Side-chain replacements in a nanobody directed at the toxin HicA

The surface covered by the nanobody on the toxin HicA from Peptoniphilaceae ran from a helix across a strand to neighboring loops, mixing charged side chains with nonpolar ones. All structures and outcomes below were computed by a predictive model, and none was measured at the bench.

Target sequence: MTKKDKLIKDFRSASAKNKSYKDLVKLAGYLDLKIQQGQGSRFKIFDAKNRKLLELHKKSEDQNFREYEIKYIREMLDKLGV

Starting nanobody: QVQLVESGGGMVQPGGSLRLSCAASGFTYKNLFDSWVRRAPGKGPEWVSYINLYRGTIYYADSVKGRFTISRDNAKNTLYLQMNSLKPEDTALYYCARYEVGDSLEFKEIWGQGTQVTVSS

Structure prediction before any mutation:
């Protein structure tokens, strides 16, 4: 299992409750995704061809994602076929 | 701020070759993606090729596979696109783009001004 595959699995499993913005940044690097910082705590995720995939608010870079944020991240993964 | 300047465009006949350069200057953060994007007359942008510097992997659009090669010279902070077997449909304004991240995880995408490539008899 590659590091990429493990991180995807983590976001899809109960381990997702232990993931933070820093982990999402790693995932984005593995999946050819780009992050754009917005105002305040907002950020957006685009694919490599600048198609928007996701917009979230983060509470803190070190805090773990909440349940609704994990749901949106998983929906993004579904759209990417991973 | 980093600035990107493209060069190497011009007019060539079908079957010809050109090498595009994208020189980066000024203060830079950590480079994560280098891309070549073209815009043909009356068309939207097409991502021709990119390098994911985090993984060291390369993408090519199907329309250019086997004909175009992306590369970097890290010492010169310069991105290249070698374009061989050029076709009239490759006629476009070619831009380089760079996606960078700073130490505080701030992300920035920077675009050059573009260089024109014209392929015609």
């Amino acid at each position: 299992m590659t590091k990429k595959d493990k991180l995807i699995k983590d976001f899809r499993s109960a381990s997702a409750k232990n993931k933070s913005y820093k982990d999402l940044v790693k995932l984005a690097g593995y999946l050819d995704l780009k992050i754009q910082q917005g105002q305040g705590s907002r950020f957006k995720i685009f694919d490599a061809k600048n198609r928007k995939l996701l917009e979230l608010h983060k509470k803190s870079e070190d805090q773990n994602f909440r349940e609704y944020e994990i749901k949106y991240i998983r929906e993004m993964l579904d759209k990417l076929g991973v | 701020q980093v600035q990107l300047v493209e060069s190497g465009g011009g007019m060539v006949q079908p079957g010809g070759s050109l090498r595009l350069s994208c020189a980066a200057s000024g203060f830079t953060y950590k480079n994560l993606f280098d891309s070549w994007v073209r815009r043909a007359p009356g068309k939207g942008p097409e991502w021709v090729s990119y390098i994911n510097l985090y993984r060291g992997t390369i993408y090519y659009a199907d329309s250019v596979k086997g004909r175009f090669t992306i590369s970097r010279d890290n010492a010169k902070n310069t991105l290249y696109l070698q374009m061989n077997s050029l076709k009239p449909e490759d006629t476009a304004l070619y831009y380089c783009a760079r996606y960078e991240v700073g130490d505080s995880l701030e992300f920035k995408e920077i675009w050059g001004q573009g260089t024109q490539v014209t392929v015609s008899s």

Residues were numbered sequentially along each chain, without an antibody numbering scheme. Each trial altered the best nanobody so far, called the template, and was compared with it.

Trial 1. Glycine was put in place of Leu105, a CDR3 residue that lay against target Tyr21 and hydrogen-bonded through its backbone to target Gln37. Predicted affinity fell sharply. No reliable pose emerged; glycine probably gave up nonpolar contact while loosening the loop.

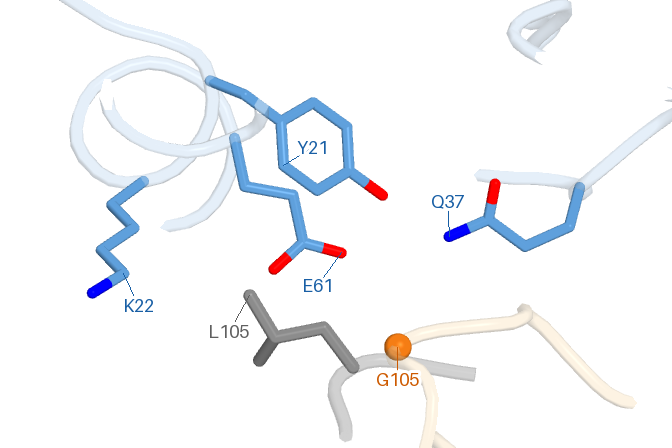
Glycine (orange) in place of Leu105 (gray), overlaid on the template's pose, with target Tyr21, Lys22, Gln37 and Glu61 in blue. The close-ups each come from a single predicted structure, whose polar contacts are dashed; the text follows the consensus of the predictions, so the two can differ.

Trial 2. In CDR2, glutamate took the place of Tyr50, which hydrogen-bonded to target Asp32 and rested on both that residue and target Ala48. The replacement was predicted to be strongly deleterious. The complex could not be modelled with confidence, but a carboxylate beside Asp32 would plausibly be repelled.

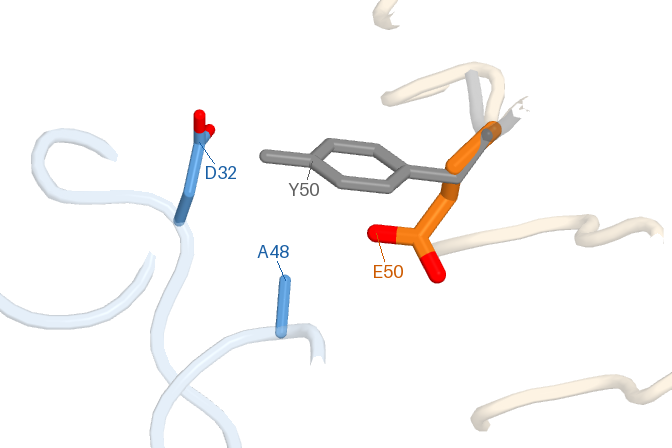
Glutamate in place of Tyr50, overlaid on the template's pose, with target Asp32 and Ala48.

Trial 3. Tryptophan was tried in place of Phe107, whose ring reached from CDR3 to Val25 in the target's helix and Ile35 in its strand. This was computed to be highly unfavorable. The binding geometry became uncertain, perhaps because the larger ring did not fit that nonpolar patch.

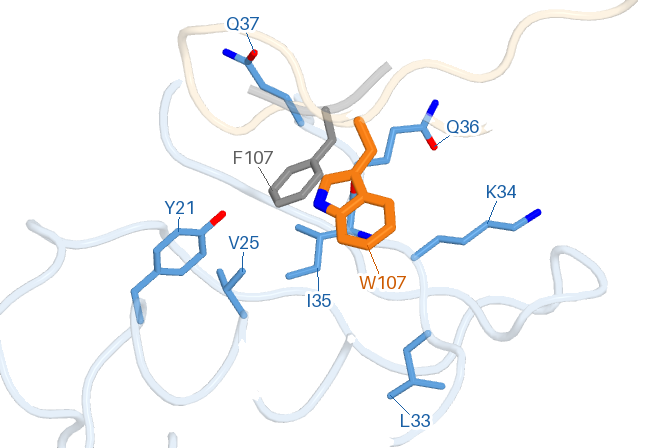
Tryptophan in place of Phe107, with target residues including Tyr21, Val25 and Ile35.

Trial 4. Serine stood in place of Tyr50, the partner of target Asp32 and Ala48. Predicted affinity fell. Serine only grazed Ala48, apparently too short to offer its hydroxyl to Asp32. Contacts shifted elsewhere too: binder Trp47 and Asn52 lost hydrogen bonds to the target backbone, binder Arg55 gained one, and binder Lys65 approached the like charge of target Lys49.

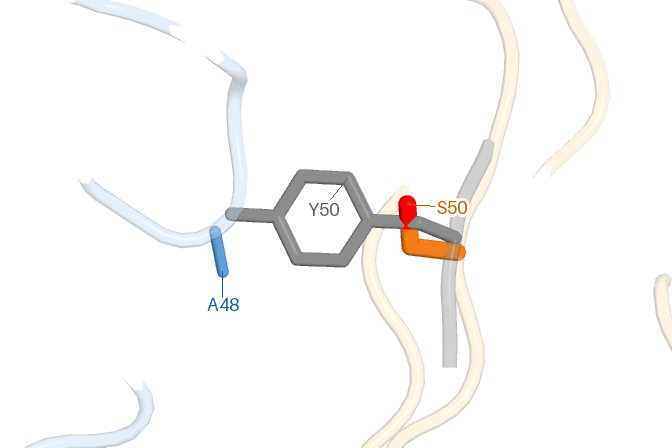
Serine in place of Tyr50, with target Ala48 and the template overlaid on the new pose.

Trial 5. Asparagine was introduced in place of Phe33, a CDR1 residue lying against target Asp32 and Lys34. The change was expected to reduce affinity greatly. No dependable pose was found, suggesting that a small amide could not supply the ring's broad packing surface, even beside charged residues.

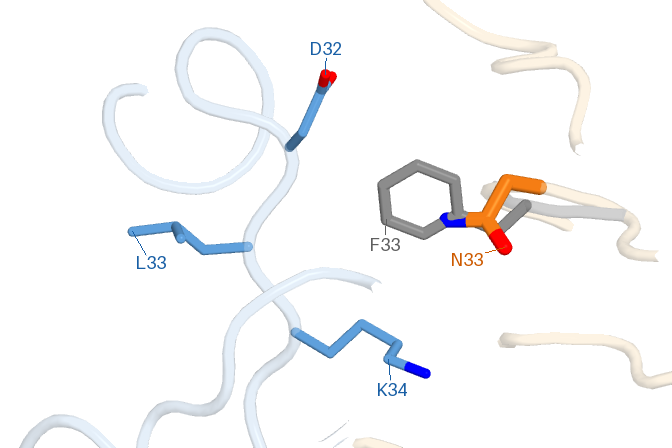
Asparagine in place of Phe33, overlaid on the template's pose, with target Asp32, Leu33 and Lys34.

Trial 6. Valine went in place of Tyr59 in CDR2, which ran alongside target Lys49 and hydrogen-bonded to it. The replacement was predicted to be very harmful. The nanobody's placement was left in doubt; short and lacking a hydroxyl, valine presumably could reproduce neither interaction.

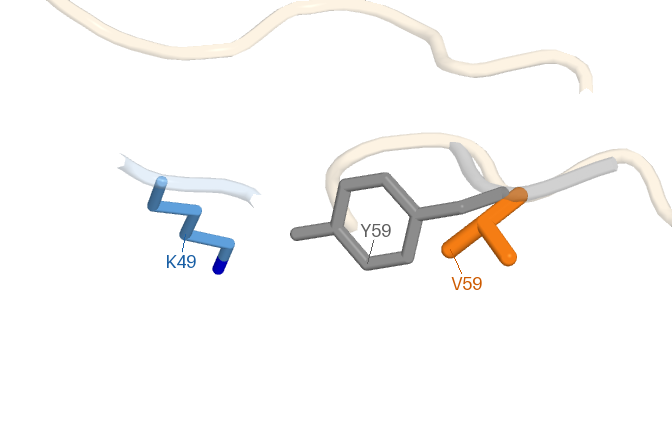
Valine in place of Tyr59, overlaid on the template's pose, with target Lys49.

Trial 7. Histidine was put in place of Asn52, which formed hydrogen bonds from CDR2 to target Asp32 and the backbone of target Gly29. Predicted affinity dropped steeply. No trustworthy pose resulted, possibly because the bulkier ring could not match the amide's bonding geometry.

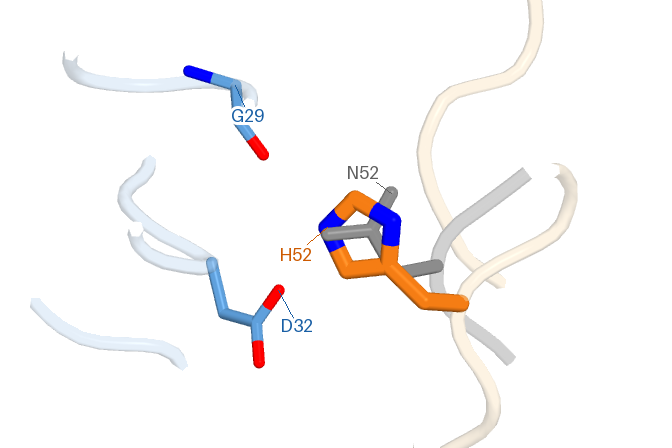
Histidine in place of Asn52, with target Gly29 and Asp32.

Trial 8. In CDR3, histidine took the place of Glu109, which made a salt bridge with target Lys34 and a hydrogen bond with target Asn50. The computed effect was strongly unfavorable. Although the new contacts were uncertain, losing the negative charge opposite Lys34 was a likely cause.

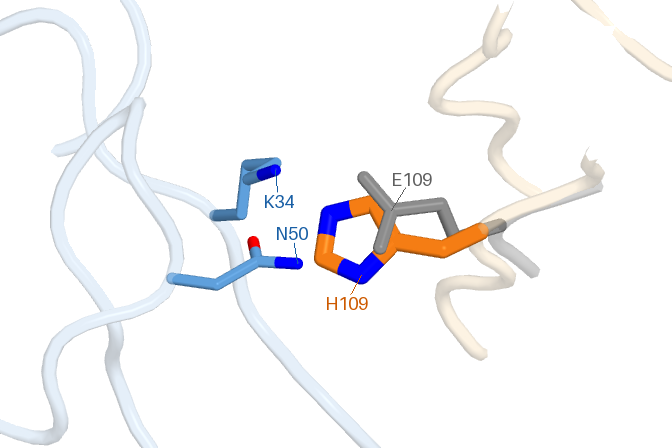
Histidine in place of Glu109, overlaid on the template's pose, with target Lys34 and Asn50.

Trial 9. Two CDR2 replacements came together, isoleucine in place of Tyr54 and tyrosine in place of Thr57. Tyr54 had covered Gly29 and Tyr30 of the target's helix, while Thr57 scarcely reached target Asp32. Predicted affinity rose, and both entered the template. Ile54 kept only the Gly29 contact, and Tyr57 merely brushed Asp32. The contacts did not explain the gain, and neither replacement could be credited alone.

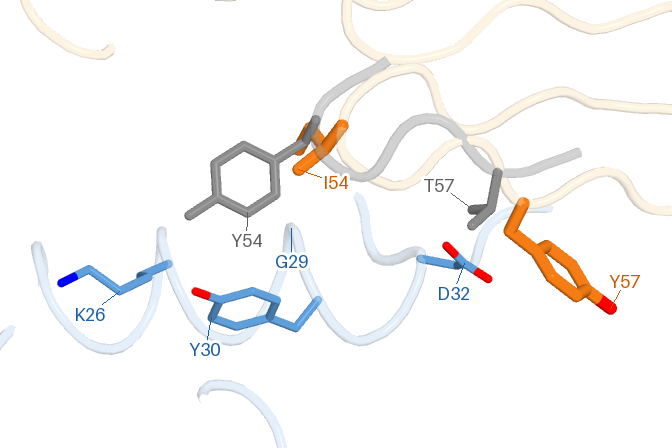
Isoleucine in place of Tyr54 and tyrosine in place of Thr57, with target Lys26, Gly29, Tyr30 and Asp32.

Trial 10. Phenylalanine in place of Tyr57 was combined with valine in place of Leu105. Tyr57 had skimmed target Asp32, whereas Leu105 met target Tyr21 and Glu61 and bonded through its backbone to target Gln37. The pair was predicted to be severely deleterious. No convincing pose remained. Valine's shorter reach may have mattered, echoing the glycine variant, but the lost hydroxyl at position 57 could also have contributed.

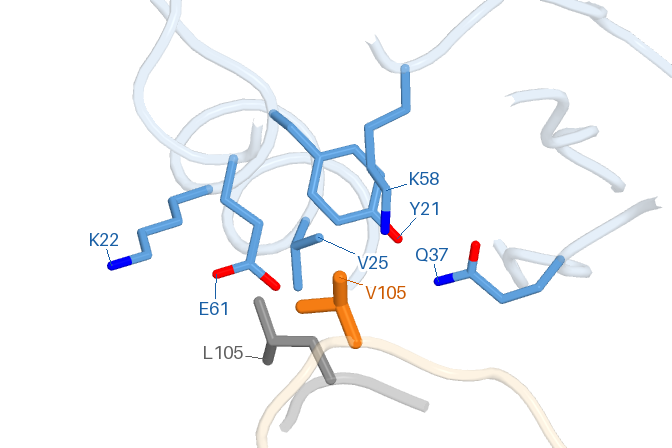
Valine in place of Leu105, overlaid on the template's pose, with target residues including Tyr21, Gln37 and Glu61.

Trial 11. Asparagine was put in place of Arg55 in CDR2, and tyrosine in place of Phe107. Arg55 had formed a salt bridge with target Asp32 and a hydrogen bond to the backbone of target Tyr30, while sitting near the like charge of target Lys4. Phe107 had covered target Val25 and Ile35. Together the replacements were expected to reduce affinity. Asn55 made only glancing contacts, and Tyr107 kept Ile35 but lost Val25. A hydroxyl may have suited that nonpolar patch poorly, though the two effects were not separated.

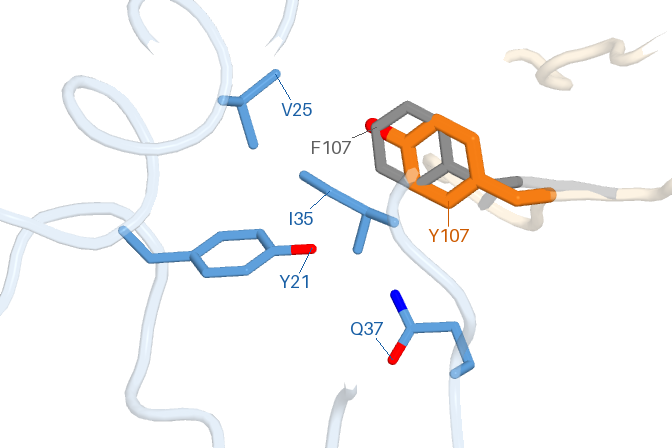
Tyrosine in place of Phe107, with target Tyr21, Val25, Ile35 and Gln37.

Trial 12. Histidine alone was tried in place of Arg55, which bonded to target Tyr30 and Asp32 near target Lys4. It was predicted to be neutral, and the template kept arginine. His55 leaned on Tyr30 and hydrogen-bonded to Asp32, suggesting that the salt bridge could be exchanged for other contacts.

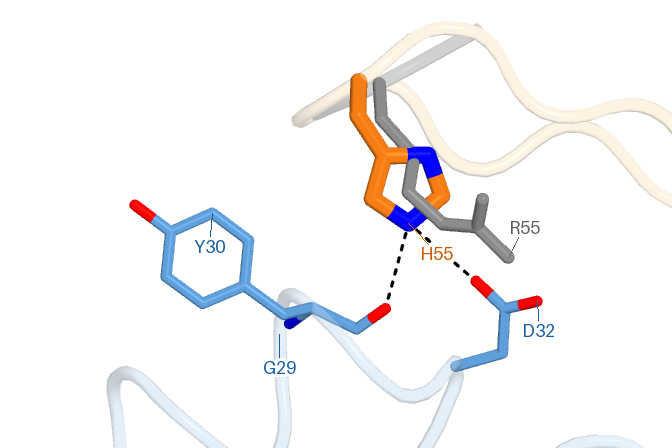
Histidine in place of Arg55, with target Gly29, Tyr30 and Asp32.

Trial 13. Asparagine took the place of Gly102, a CDR3 residue without persistent target contact. The replacement was predicted to be beneficial and was carried forward. Asn102 likewise made no lasting contact, but binder Phe107 gained a backbone hydrogen bond to target Gln37, while binder Phe33 lost its packing against target Lys34. The effect was probably indirect, perhaps through a less flexible loop.

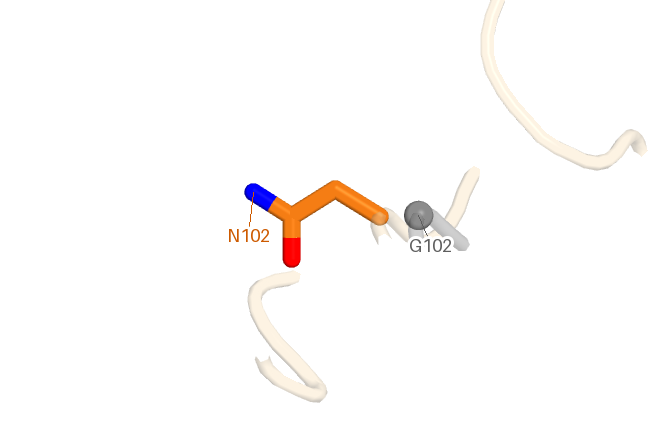
Asparagine in place of Gly102, with no target residue near enough to be drawn.

Trial 14. Phenylalanine in place of Ile54 accompanied leucine in place of Phe107. Ile54 had touched target Gly29, and Phe107 had engaged target Val25, Ile35 and, through its backbone, Gln37. A large fall in predicted affinity followed. The pose was unresolved. Leucine may have filled the nonpolar patch less well than a flat ring, although position 54 could not be excluded as a cause.

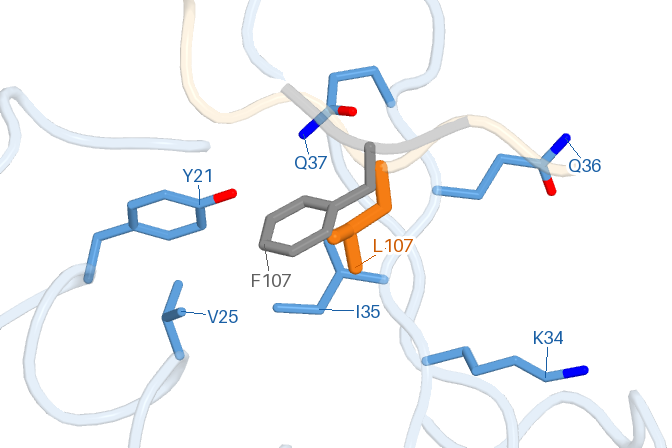
Leucine in place of Phe107, overlaid on the template's pose, with target residues including Val25, Ile35 and Gln37.

Trial 15. Threonine was put in place of Arg55, which in this template lay against target Tyr30 and formed a salt bridge with target Asp32. The change was computed to be favorable and joined the template. Thr55 retained the Tyr30 contact without the salt bridge. Binder Phe33 regained target Lys34 and binder Tyr57 settled against Asp32, while binder Phe107 lost its bond to target Gln37. A compact side chain that still reached Tyr30 may have let its neighbors pack more closely.

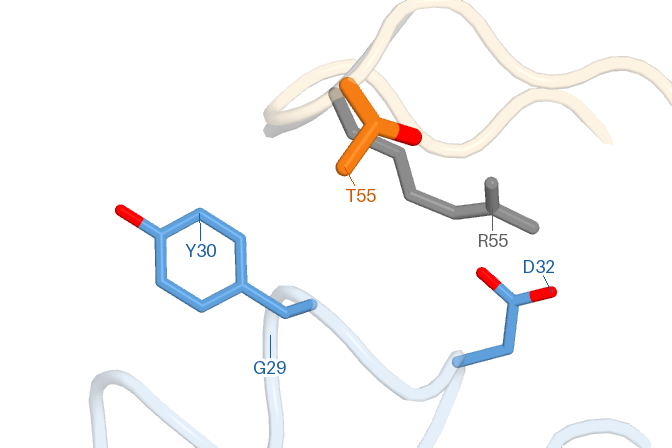
Threonine in place of Arg55, with target Gly29, Tyr30 and Asp32.

Trial 16. Isoleucine stood in place of Glu109, the salt-bridge partner of target Lys34 and hydrogen-bond partner of target Asn50. This was predicted to be very harmful. Ile109 hardly reached either residue. As with histidine here, the result pointed to a need for negative charge opposite the lysine.

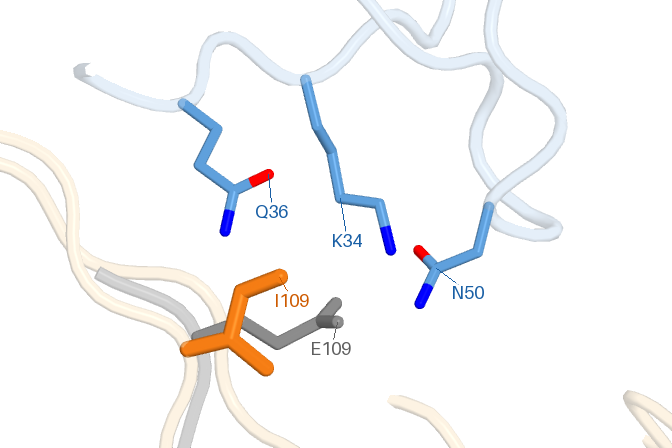
Isoleucine in place of Glu109, with target Lys34, Gln36 and Asn50.

Trial 17. Tryptophan was introduced in place of Tyr50, which rested on target Asp32 and Ala48 and hydrogen-bonded to the former. Predicted affinity fell heavily. No reliable arrangement was obtained. Taken with the glutamate and serine variants, this suggested that the site favored both the size of tyrosine's ring and the position of its hydroxyl.

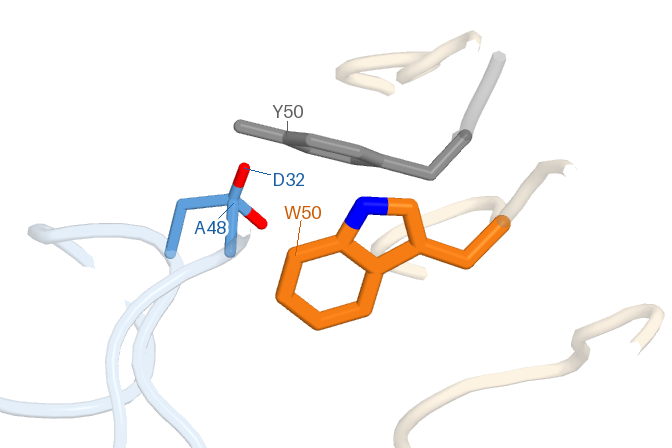
Tryptophan in place of Tyr50, with target Asp32 and Ala48.

The best design came from trial 15 and carried isoleucine in place of Tyr54, threonine in place of Arg55, tyrosine in place of Thr57 and asparagine in place of Gly102. Its predicted affinity was far above that of the starting nanobody, and its interface was modelled with confidence.

Final nanobody: QVQLVESGGGMVQPGGSLRLSCAASGFTYKNLFDSWVRRAPGKGPEWVSYINLITGYIYYADSVKGRFTISRDNAKNTLYLQMNSLKPEDTALYYCARYEVNDSLEFKEIWGQGTQVTVSS

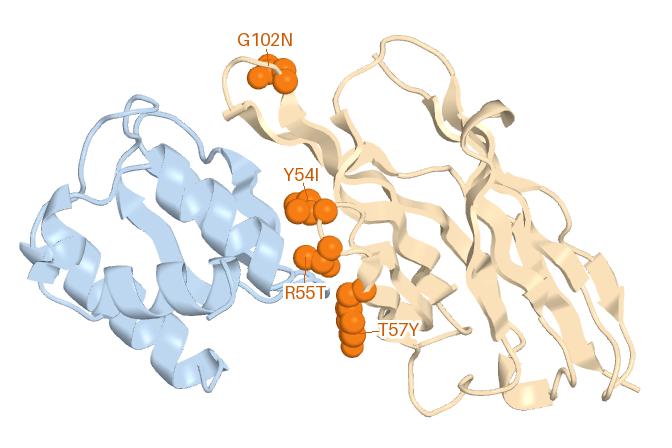
The whole final complex, with the target pale blue, the nanobody pale orange and the side chains that differ from the start as orange spheres.

Overall, the predictions favored a binder that met target Asp32 with neutral hydrogen-bond donors, Tyr50 and Asn52, and target Lys34 with the carboxylate of Glu109, while the ring of binder Phe33 spanned both target residues. They also favored Leu105 against target Tyr21, Phe107 over target Val25 and Ile35, and Tyr59 along target Lys49. Binder Trp47 and Tyr99 hydrogen-bonded to the target backbone but were never varied.

The room for predicted improvement lay at binder positions 54 and 57, with isoleucine and tyrosine taken together, at 55, with a compact threonine, and at 102, with asparagine. The predictions argued against an acidic, small or oversized residue at 50, a bulkier ring at 52, loss of the aromatic ring at 33 or 59, and loss of the charge at 109. Shortening the side chain at 105 or departing from phenylalanine at 107 was also disfavored, although part of that evidence came from paired replacements.